Client: A tyrosine on a loop stands out in this site, on an ImmA/IrrE family metallo-endopeptidase from an unclassified Schaalia. The target sequence is MKLHEVEDAIAAHGVDIIETEYVADGIWGCYMKPMRLILVRHGLTHAARTATLLHELEHVKNGDEGHQSPRAEARINRRVARTLIAPDDWAAATRAHMQPTVEGLAVELDVPVWVVVAYVESLSLFM

The starting binder, a helical miniprotein, is KKEEIVEEARAIVKLLKEDPGKANEELGKAMESSKPGEIIDAFKEILENEDDESKKKLIKVFIKKLQ

Computed backbone of the complex, before any changes:
């Protein structure tokens, strides 16, 4: 899914996106439901912004109003990962490396590291 | 009364740097218990004394969204 498609979907829900430097360390985005607003960290790469906004769009769709459980967050992350990483691209990336690292796969697949981690976790649930 | 609303707004802005989920919850509560104009005035008062440009920009966005 491309960045503009994620942004259009957010707009279709009547939610605005604002870039800000005023966010907690380690937080790339958050959904402020009372304001109908997504805050996203300024200066994210194109890939990081896309993954972050796709994660927040899941909160918009769910109507989430506050703190979510770690399990609920993990479920969203696995959905994002399965959306951003095609199975054929995963197969090709893992074949191209003798001993792939999460960081190397993230570069190859053009996604944040946390997306690769979530993708691996989604595969483990089948096993 | 007015001072209490300003302190609530100040706490919400501080929470954005610590726990955005809780900031969201507290913002929702404030909007249920106070008129939009009162919350807007509280954010405007915080804005007058704030030196951090990124914080000021965000507070201005909140004021606009509440209007």
């Amino acid at each position: 899914m491309k960045l503009h498609e994620v942004e259009d979907a957010i707009a279709a829900h009547g939610v605005d996106i604002i870039e800000t430097e005023y966010v907690a360390d380690g937080i790339w985005g958050c959904y402020m439901k009372p304001m109908r607003l997504i805050l996203v960290r300024h200066g994210l790469t194109h890939a990081a912004r896309t993954a972050t906004l796709l994660h927040e769009l899941e909160h918009v769709k769910n109507g989430d109003e506050g703190h979510q459980s770690p399990r609920a967050e993990a479920r969203i992350n696995r959905r994002v990962a399965r959306t951003l990483i095609a199975p054929d691209d995963w197969a090709a990336a893992t074949r191209a490396h003798m001993q792939p690292t999460v960081e190397g796969l993230a570069v190859e697949l053009d996604v944040p590291v946390w997306v690769v981690v979530a993708y691996v976790e989604s595969l483990s649930l089948f096993m | 009364k007015k001072e209490e609303i300003v302190e609530e707004a100040r706490a919400i802005v501080k929470l954005l740097k610590e726990d955005p989920g809780k900031a969201n919850e507290e913002l929702g509560k404030a909007m249920e218990s106070s008129k939009p104009g009162e919350i807007i005035d509280a954010f405007k008062e915080i804005l007058e004394n704030e030196d951090d440009e990124s914080k000021k920009k965000l507070i201005k966005v909140f004021i606009k969204k509440l209007q």

Consultant: That is the target's Tyr22, lying between binder helices 1 and 4. Binder helix 2 runs past the target's Met32, Pro34 and Gly66, while the end of helix 4 meets its Met35. All structures and outcomes here are computed estimates, and none has been measured.

Client: What does the binder mutant Lys14Arg/Ile39Val/Val61Thr do?

Consultant: Predicted binding is reduced. Thr61 in helix 4 keeps valine's contact with the target's Ile18, and the other edited positions contribute little directly. Binder Met31 loses the target's Pro34, but no single edit can be blamed.

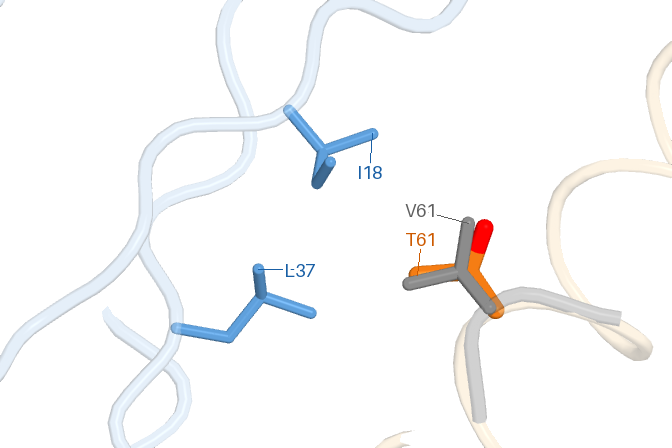
Val61Thr beside target Ile18 and Leu37, with the old side chain gray, the new one orange and target residues blue. Throughout, dashed lines are the polar contacts of just the one model drawn; the text follows the consensus of the predictions, so the two can differ.

Client: And Gly21His, in helix 2?

Consultant: It is predicted to be tolerated. Glycine only grazes the target's Gly66 and His67, whereas histidine rests against both and reaches Cys30. There seems to be room for a ring, though filling it brings no clear gain.

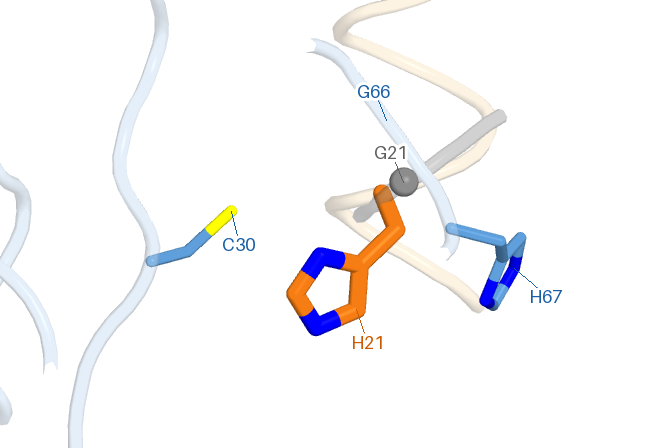
Gly21His with target Cys30, Gly66 and His67.

Client: What about Asn24Gln/Glu25Lys/Lys55Thr?

Consultant: The modelled interface deteriorates sharply, and the binder cannot be placed reliably. Originally, Asn24 and Glu25 in helix 2 hydrogen-bond to the target backbone at Lys33, Glu65 and His67, while Lys55 in helix 4 lies against its Tyr22. Lengthening, charge reversal and shortening could each disturb those fits.

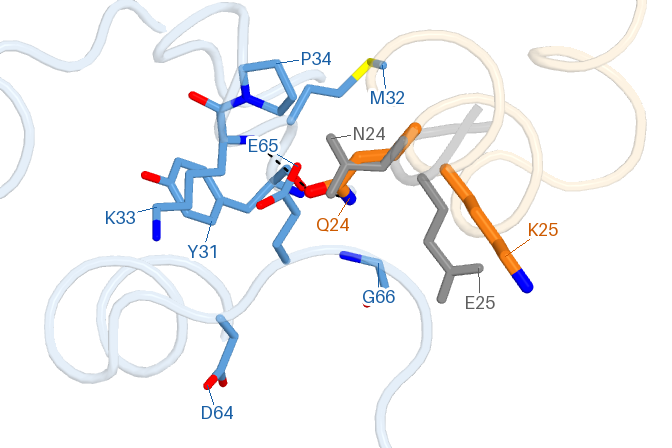
Asn24Gln/Glu25Lys near target Met32, Lys33, Glu65 and Gly66.

Client: Leu58Glu/Lys65Arg/Leu66Gln, all in helix 4?

Consultant: This is predicted to be severely damaging, leaving the binding arrangement uncertain. The leucines originally cover the target's Tyr22, Leu39 and Met35, and Lys65 forms a salt bridge with its Asp16. Putting polar groups against those hydrophobic surfaces is a plausible cause.

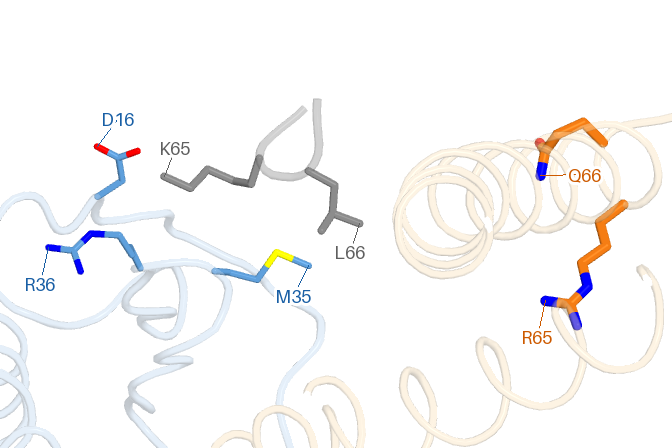
Lys65Arg/Leu66Gln laid onto the earlier design's pose, with target Asp16, Met35 and Arg36.

Client: Does Lys22Glu in helix 2 matter?

Consultant: Predicted binding is essentially unchanged. Lysine has no lasting partner and glutamate only brushes the target's His67, so the charge probably matters little. The starting design remains the running best.

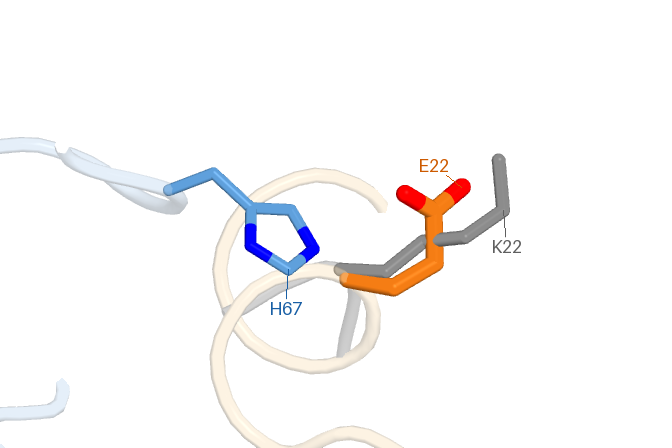
Lys22Glu near target His67.

Client: How does Val13Ile/Phe62Leu/Leu66Phe fare?

Consultant: The modelled interface deteriorates. Ile13 in helix 1 preserves the contacts with the target's Tyr22, and Phe66 still meets its Met35. Leu62, however, no longer reaches the target's Leu37 as phenylalanine does. That shorter reach may contribute, though the edits are not separated.

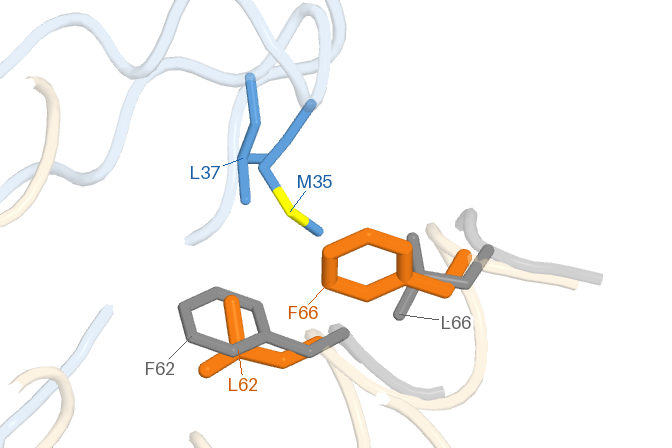
Phe62Leu/Leu66Phe with target Met35 and Leu37.

Client: And Asn24Thr alone?

Consultant: Predicted binding is greatly improved, and this becomes the running best. Threonine gives up asparagine's hydrogen bonds to the target's Lys33 and Glu65 backbone, keeps Met32, and nestles against Pro34 and Gly66. Binder Leu16 also gains a backbone hydrogen bond with the target's Ala24. A compact, branched side chain appears to suit this partly hydrophobic spot better than an amide.

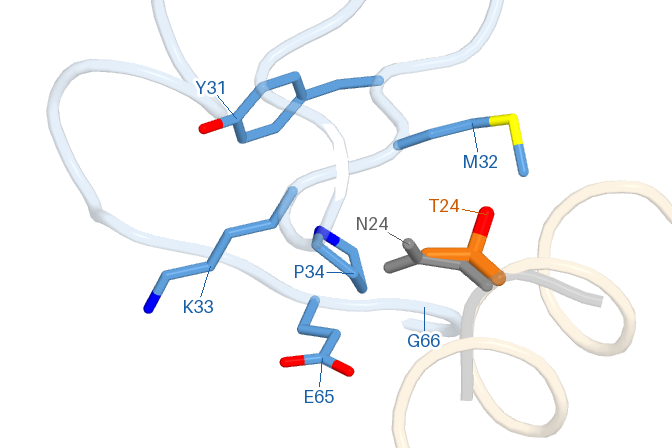
Asn24Thr among target Met32, Lys33, Pro34, Glu65 and Gly66.

Client: With Thr24 carried forward, what does Leu27Trp do?

Consultant: It is predicted to be damaging. In helix 2, tryptophan retains leucine's contacts with the target's Pro34 and Met35 and adds Met32, but binder Val61 loses the target's Leu37. The bulky ring may disturb how the neighbouring helix sits.

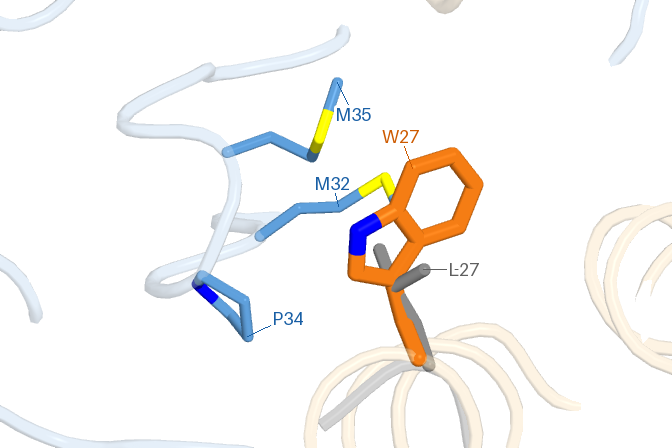
Leu27Trp against target Met32, Pro34 and Met35.

Client: What about Glu25Lys/Leu27Glu/Leu66Lys?

Consultant: Predicted binding is drastically reduced, with no dependable placement of the binder. Charges replace leucines that cover the target's Pro34 and Met35, and the glutamate bonded to its His67 backbone becomes positive. Burying charge is costly, which may explain much of this.

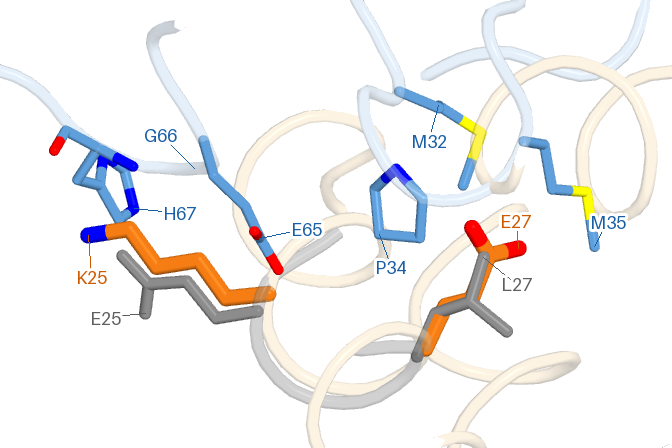
Leu27Glu/Glu25Lys laid onto the earlier design's pose, with target Pro34, Met35, Gly66 and His67.

Client: And Lys22Arg/Leu27Glu/Lys65Gln?

Consultant: The modelled interface deteriorates greatly, and the binder shifts. Arg22 gains a backbone hydrogen bond to the target's His67, and Glu27 bonds to its Met35 backbone. But Gln65 trades the salt bridge with target Asp16 for a hydrogen bond, and Thr24 loses target Met32. The new bonds may not repay having a carboxylate on a hydrophobic patch.

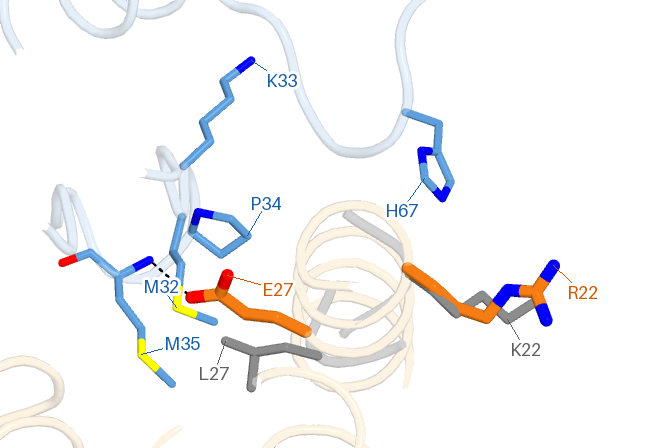
Leu27Glu/Lys22Arg with target Met32, Pro34, Met35 and His67.

Client: What happens with Val13Leu/Lys14Ile/Lys65Val?

Consultant: The mutant is predicted to be tolerated. Leu13 keeps the backbone hydrogen bond to the target's Tyr22 but loses the snug contact, and position 14 stays marginal. Val65 still touches the target's Met35 while giving up the Asp16 salt bridge, so that bridge looks dispensable here.

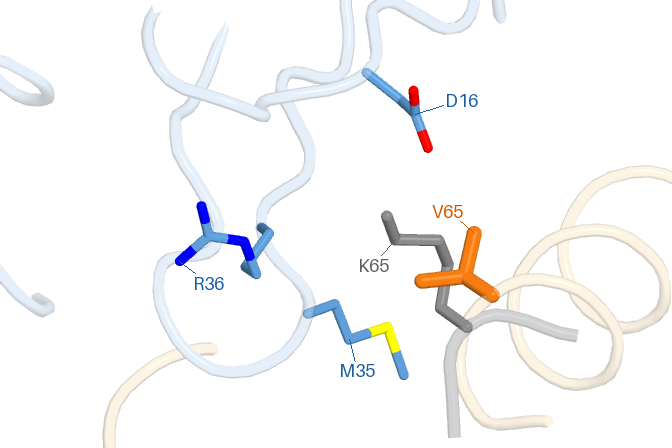
Lys65Val with target Asp16, Met35 and Arg36.

Client: And Lys22Glu, now alongside Thr24?

Consultant: Predicted binding is again about unchanged. Either side chain only skims the target's His67, consistent with a peripheral position.

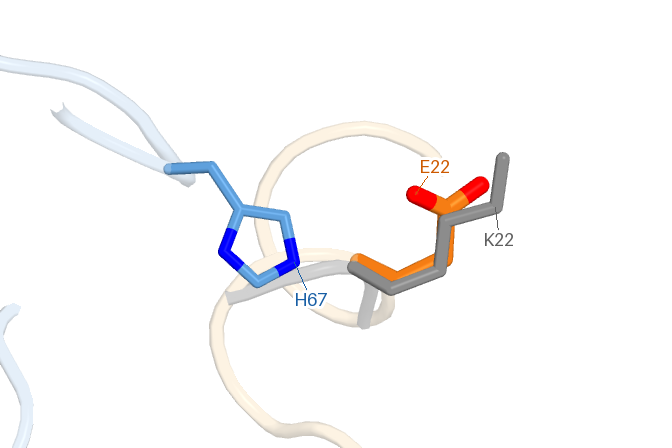
Lys22Glu beside target His67.

Client: Asn49Lys, in helix 3?

Consultant: The modelled interface holds steady. Neither residue keeps in touch with the target, so the added charge has no evident partner.

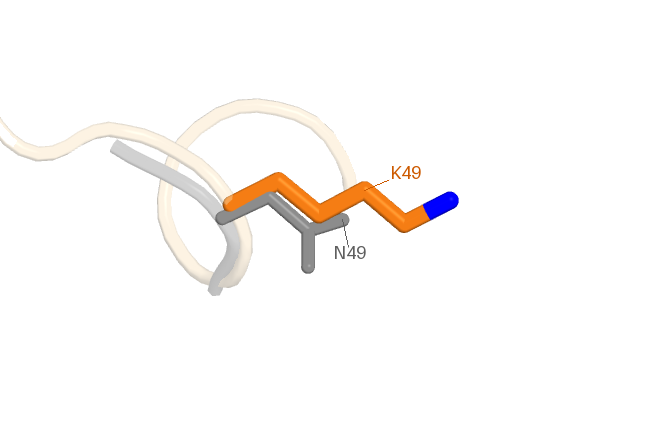
Asn49Lys, with no target residue close enough to draw.

Client: What of Val6Ile/Lys29Arg/Ser34Tyr?

Consultant: These are predicted to be tolerated together. They sit in helix 1, helix 2 and a loop, all without sustained target contact before or after. The Asn24Thr design stays the running best.

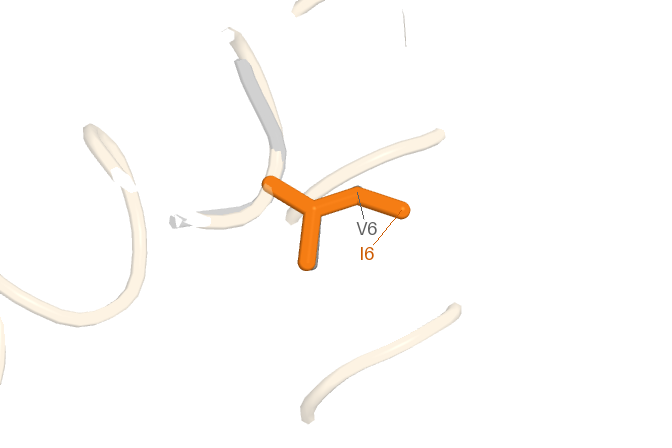
Val6Ile, with no target residue near enough to show.

Client: How about Thr24Val/Glu25Tyr/Phe62Leu?

Consultant: Predicted binding is reduced. Valine preserves threonine's contacts, but Tyr25 loses glutamate's hold on the target's Gly66 and His67, and Leu62 again misses its Leu37. Those losses are likelier causes, although a role for the threonine hydroxyl cannot be excluded.

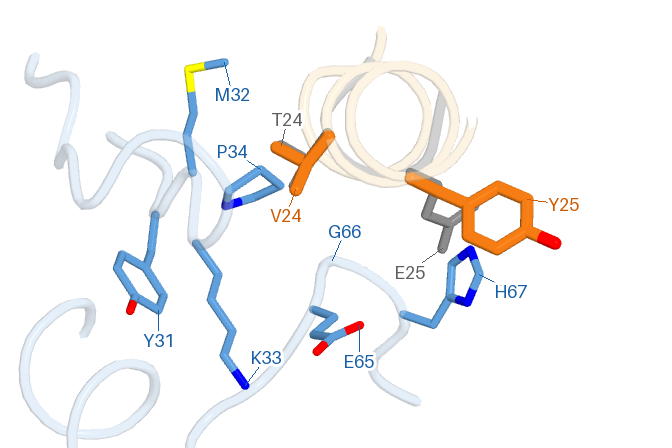
Thr24Val/Glu25Tyr near target Met32, Pro34, Gly66 and His67.

Client: And Lys17Glu/Phe62Ile/Leu66Tyr?

Consultant: The combination is predicted to be very damaging. In helix 1, Glu17 swaps lysine's hydrogen bond to the target's Val23 backbone for a backbone bond with Ala24, and brings negative charge to an acidic loop. Ile62 loses the target's Met32 and Leu37. Tyr66 gains its Pro34 while binder Leu27 loses it. Any of these could contribute.

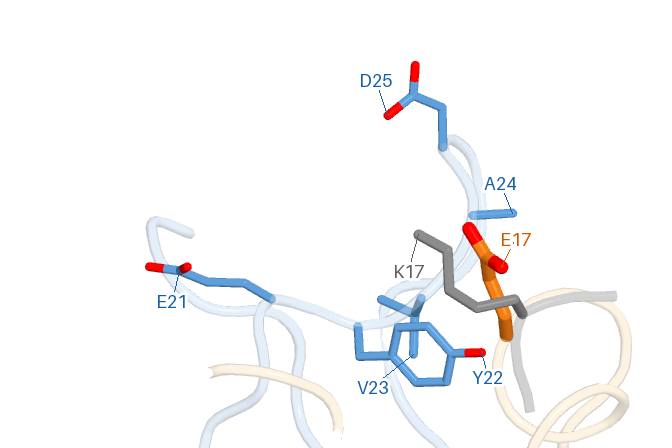
Lys17Glu beside target Glu21, Tyr22, Val23, Ala24 and Asp25.

Client: What does Leu66Tyr do by itself?

Consultant: The modelled interface deteriorates. Tyrosine touches the target's Met35 just as leucine does, so the contacts do not explain the decline. The smaller aliphatic side chain may simply fit better.

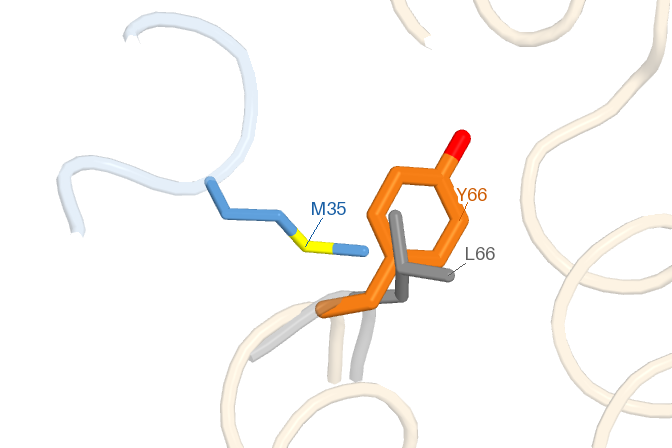
Leu66Tyr against target Met35.

Client: And Gly21His/Ser54Ala/Val61Thr?

Consultant: Predicted binding is improved, making this the running best. His21 settles against the target's Cys30, Gly66 and His67. In helix 4, Ala54 remains marginal and Thr61 keeps the target's Ile18 and Leu37. Binder Lys17 gains a salt bridge with target Asp25, and Lys57 reaches target Ile18 and the Glu19 backbone, though Leu58 loses target Leu39. Gly21His alone is neutral in the starting design, and Val61Thr also appears in a poorer mutant, so credit belongs to the combination.

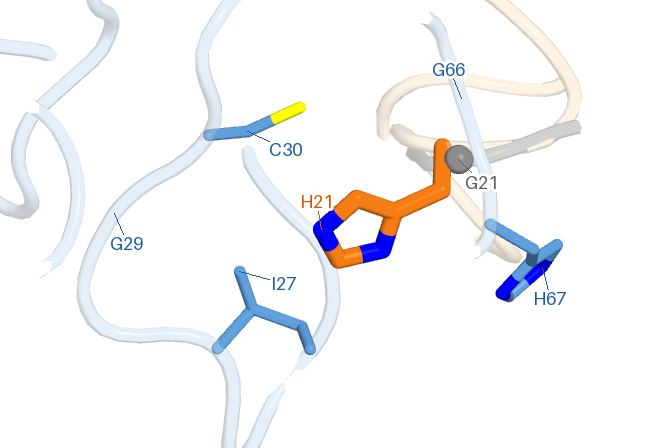
Gly21His with target Ile27, Cys30, Gly66 and His67.

Client: Which design is best overall?

Consultant: The one carrying Gly21His/Asn24Thr/Ser54Ala/Val61Thr, with a confidently modelled interface and predicted binding far better than at the start. Its sequence is KKEEIVEEARAIVKLLKEDPHKATEELGKAMESSKPGEIIDAFKEILENEDDEAKKKLIKTFIKKLQ

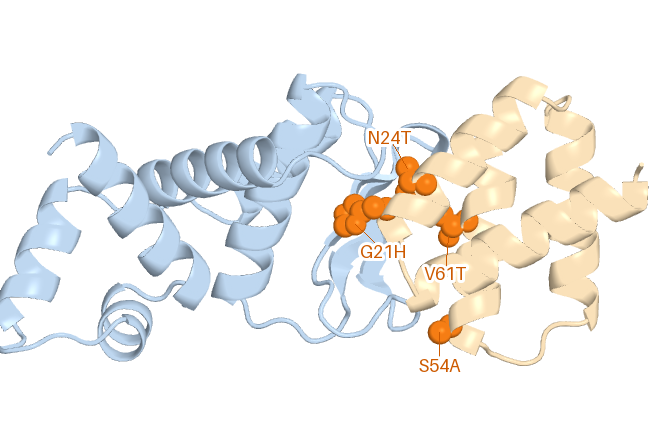
The final complex, with the target pale blue, the binder pale orange and side chains that differ from the start as orange spheres.

Client: So what does this target want from a binder?

Consultant: The predictions favor hydrophobic cover over the target's Met32, Pro34, Met35 and Leu37. That means compact threonine at binder position 24, leucines at 27 and 66 and, less certainly, phenylalanine at 62. Binder Val13, Leu16, Lys55 and Leu58 surround the target's Tyr22. At the edges, the favored design has Lys17 facing the target's Asp25, with His21 and Glu25 against its Gly66 and His67. Binder position 22 and those away from the interface look permissive, and the Lys65 salt bridge seems optional.

The predictions argue against tryptophan at 27, tyrosine at 66 and, from combined edits only, charges in place of the interface leucines or the loss of Glu25. In these models, a close fit appears to count for more than extra bulk or extra hydrogen bonds.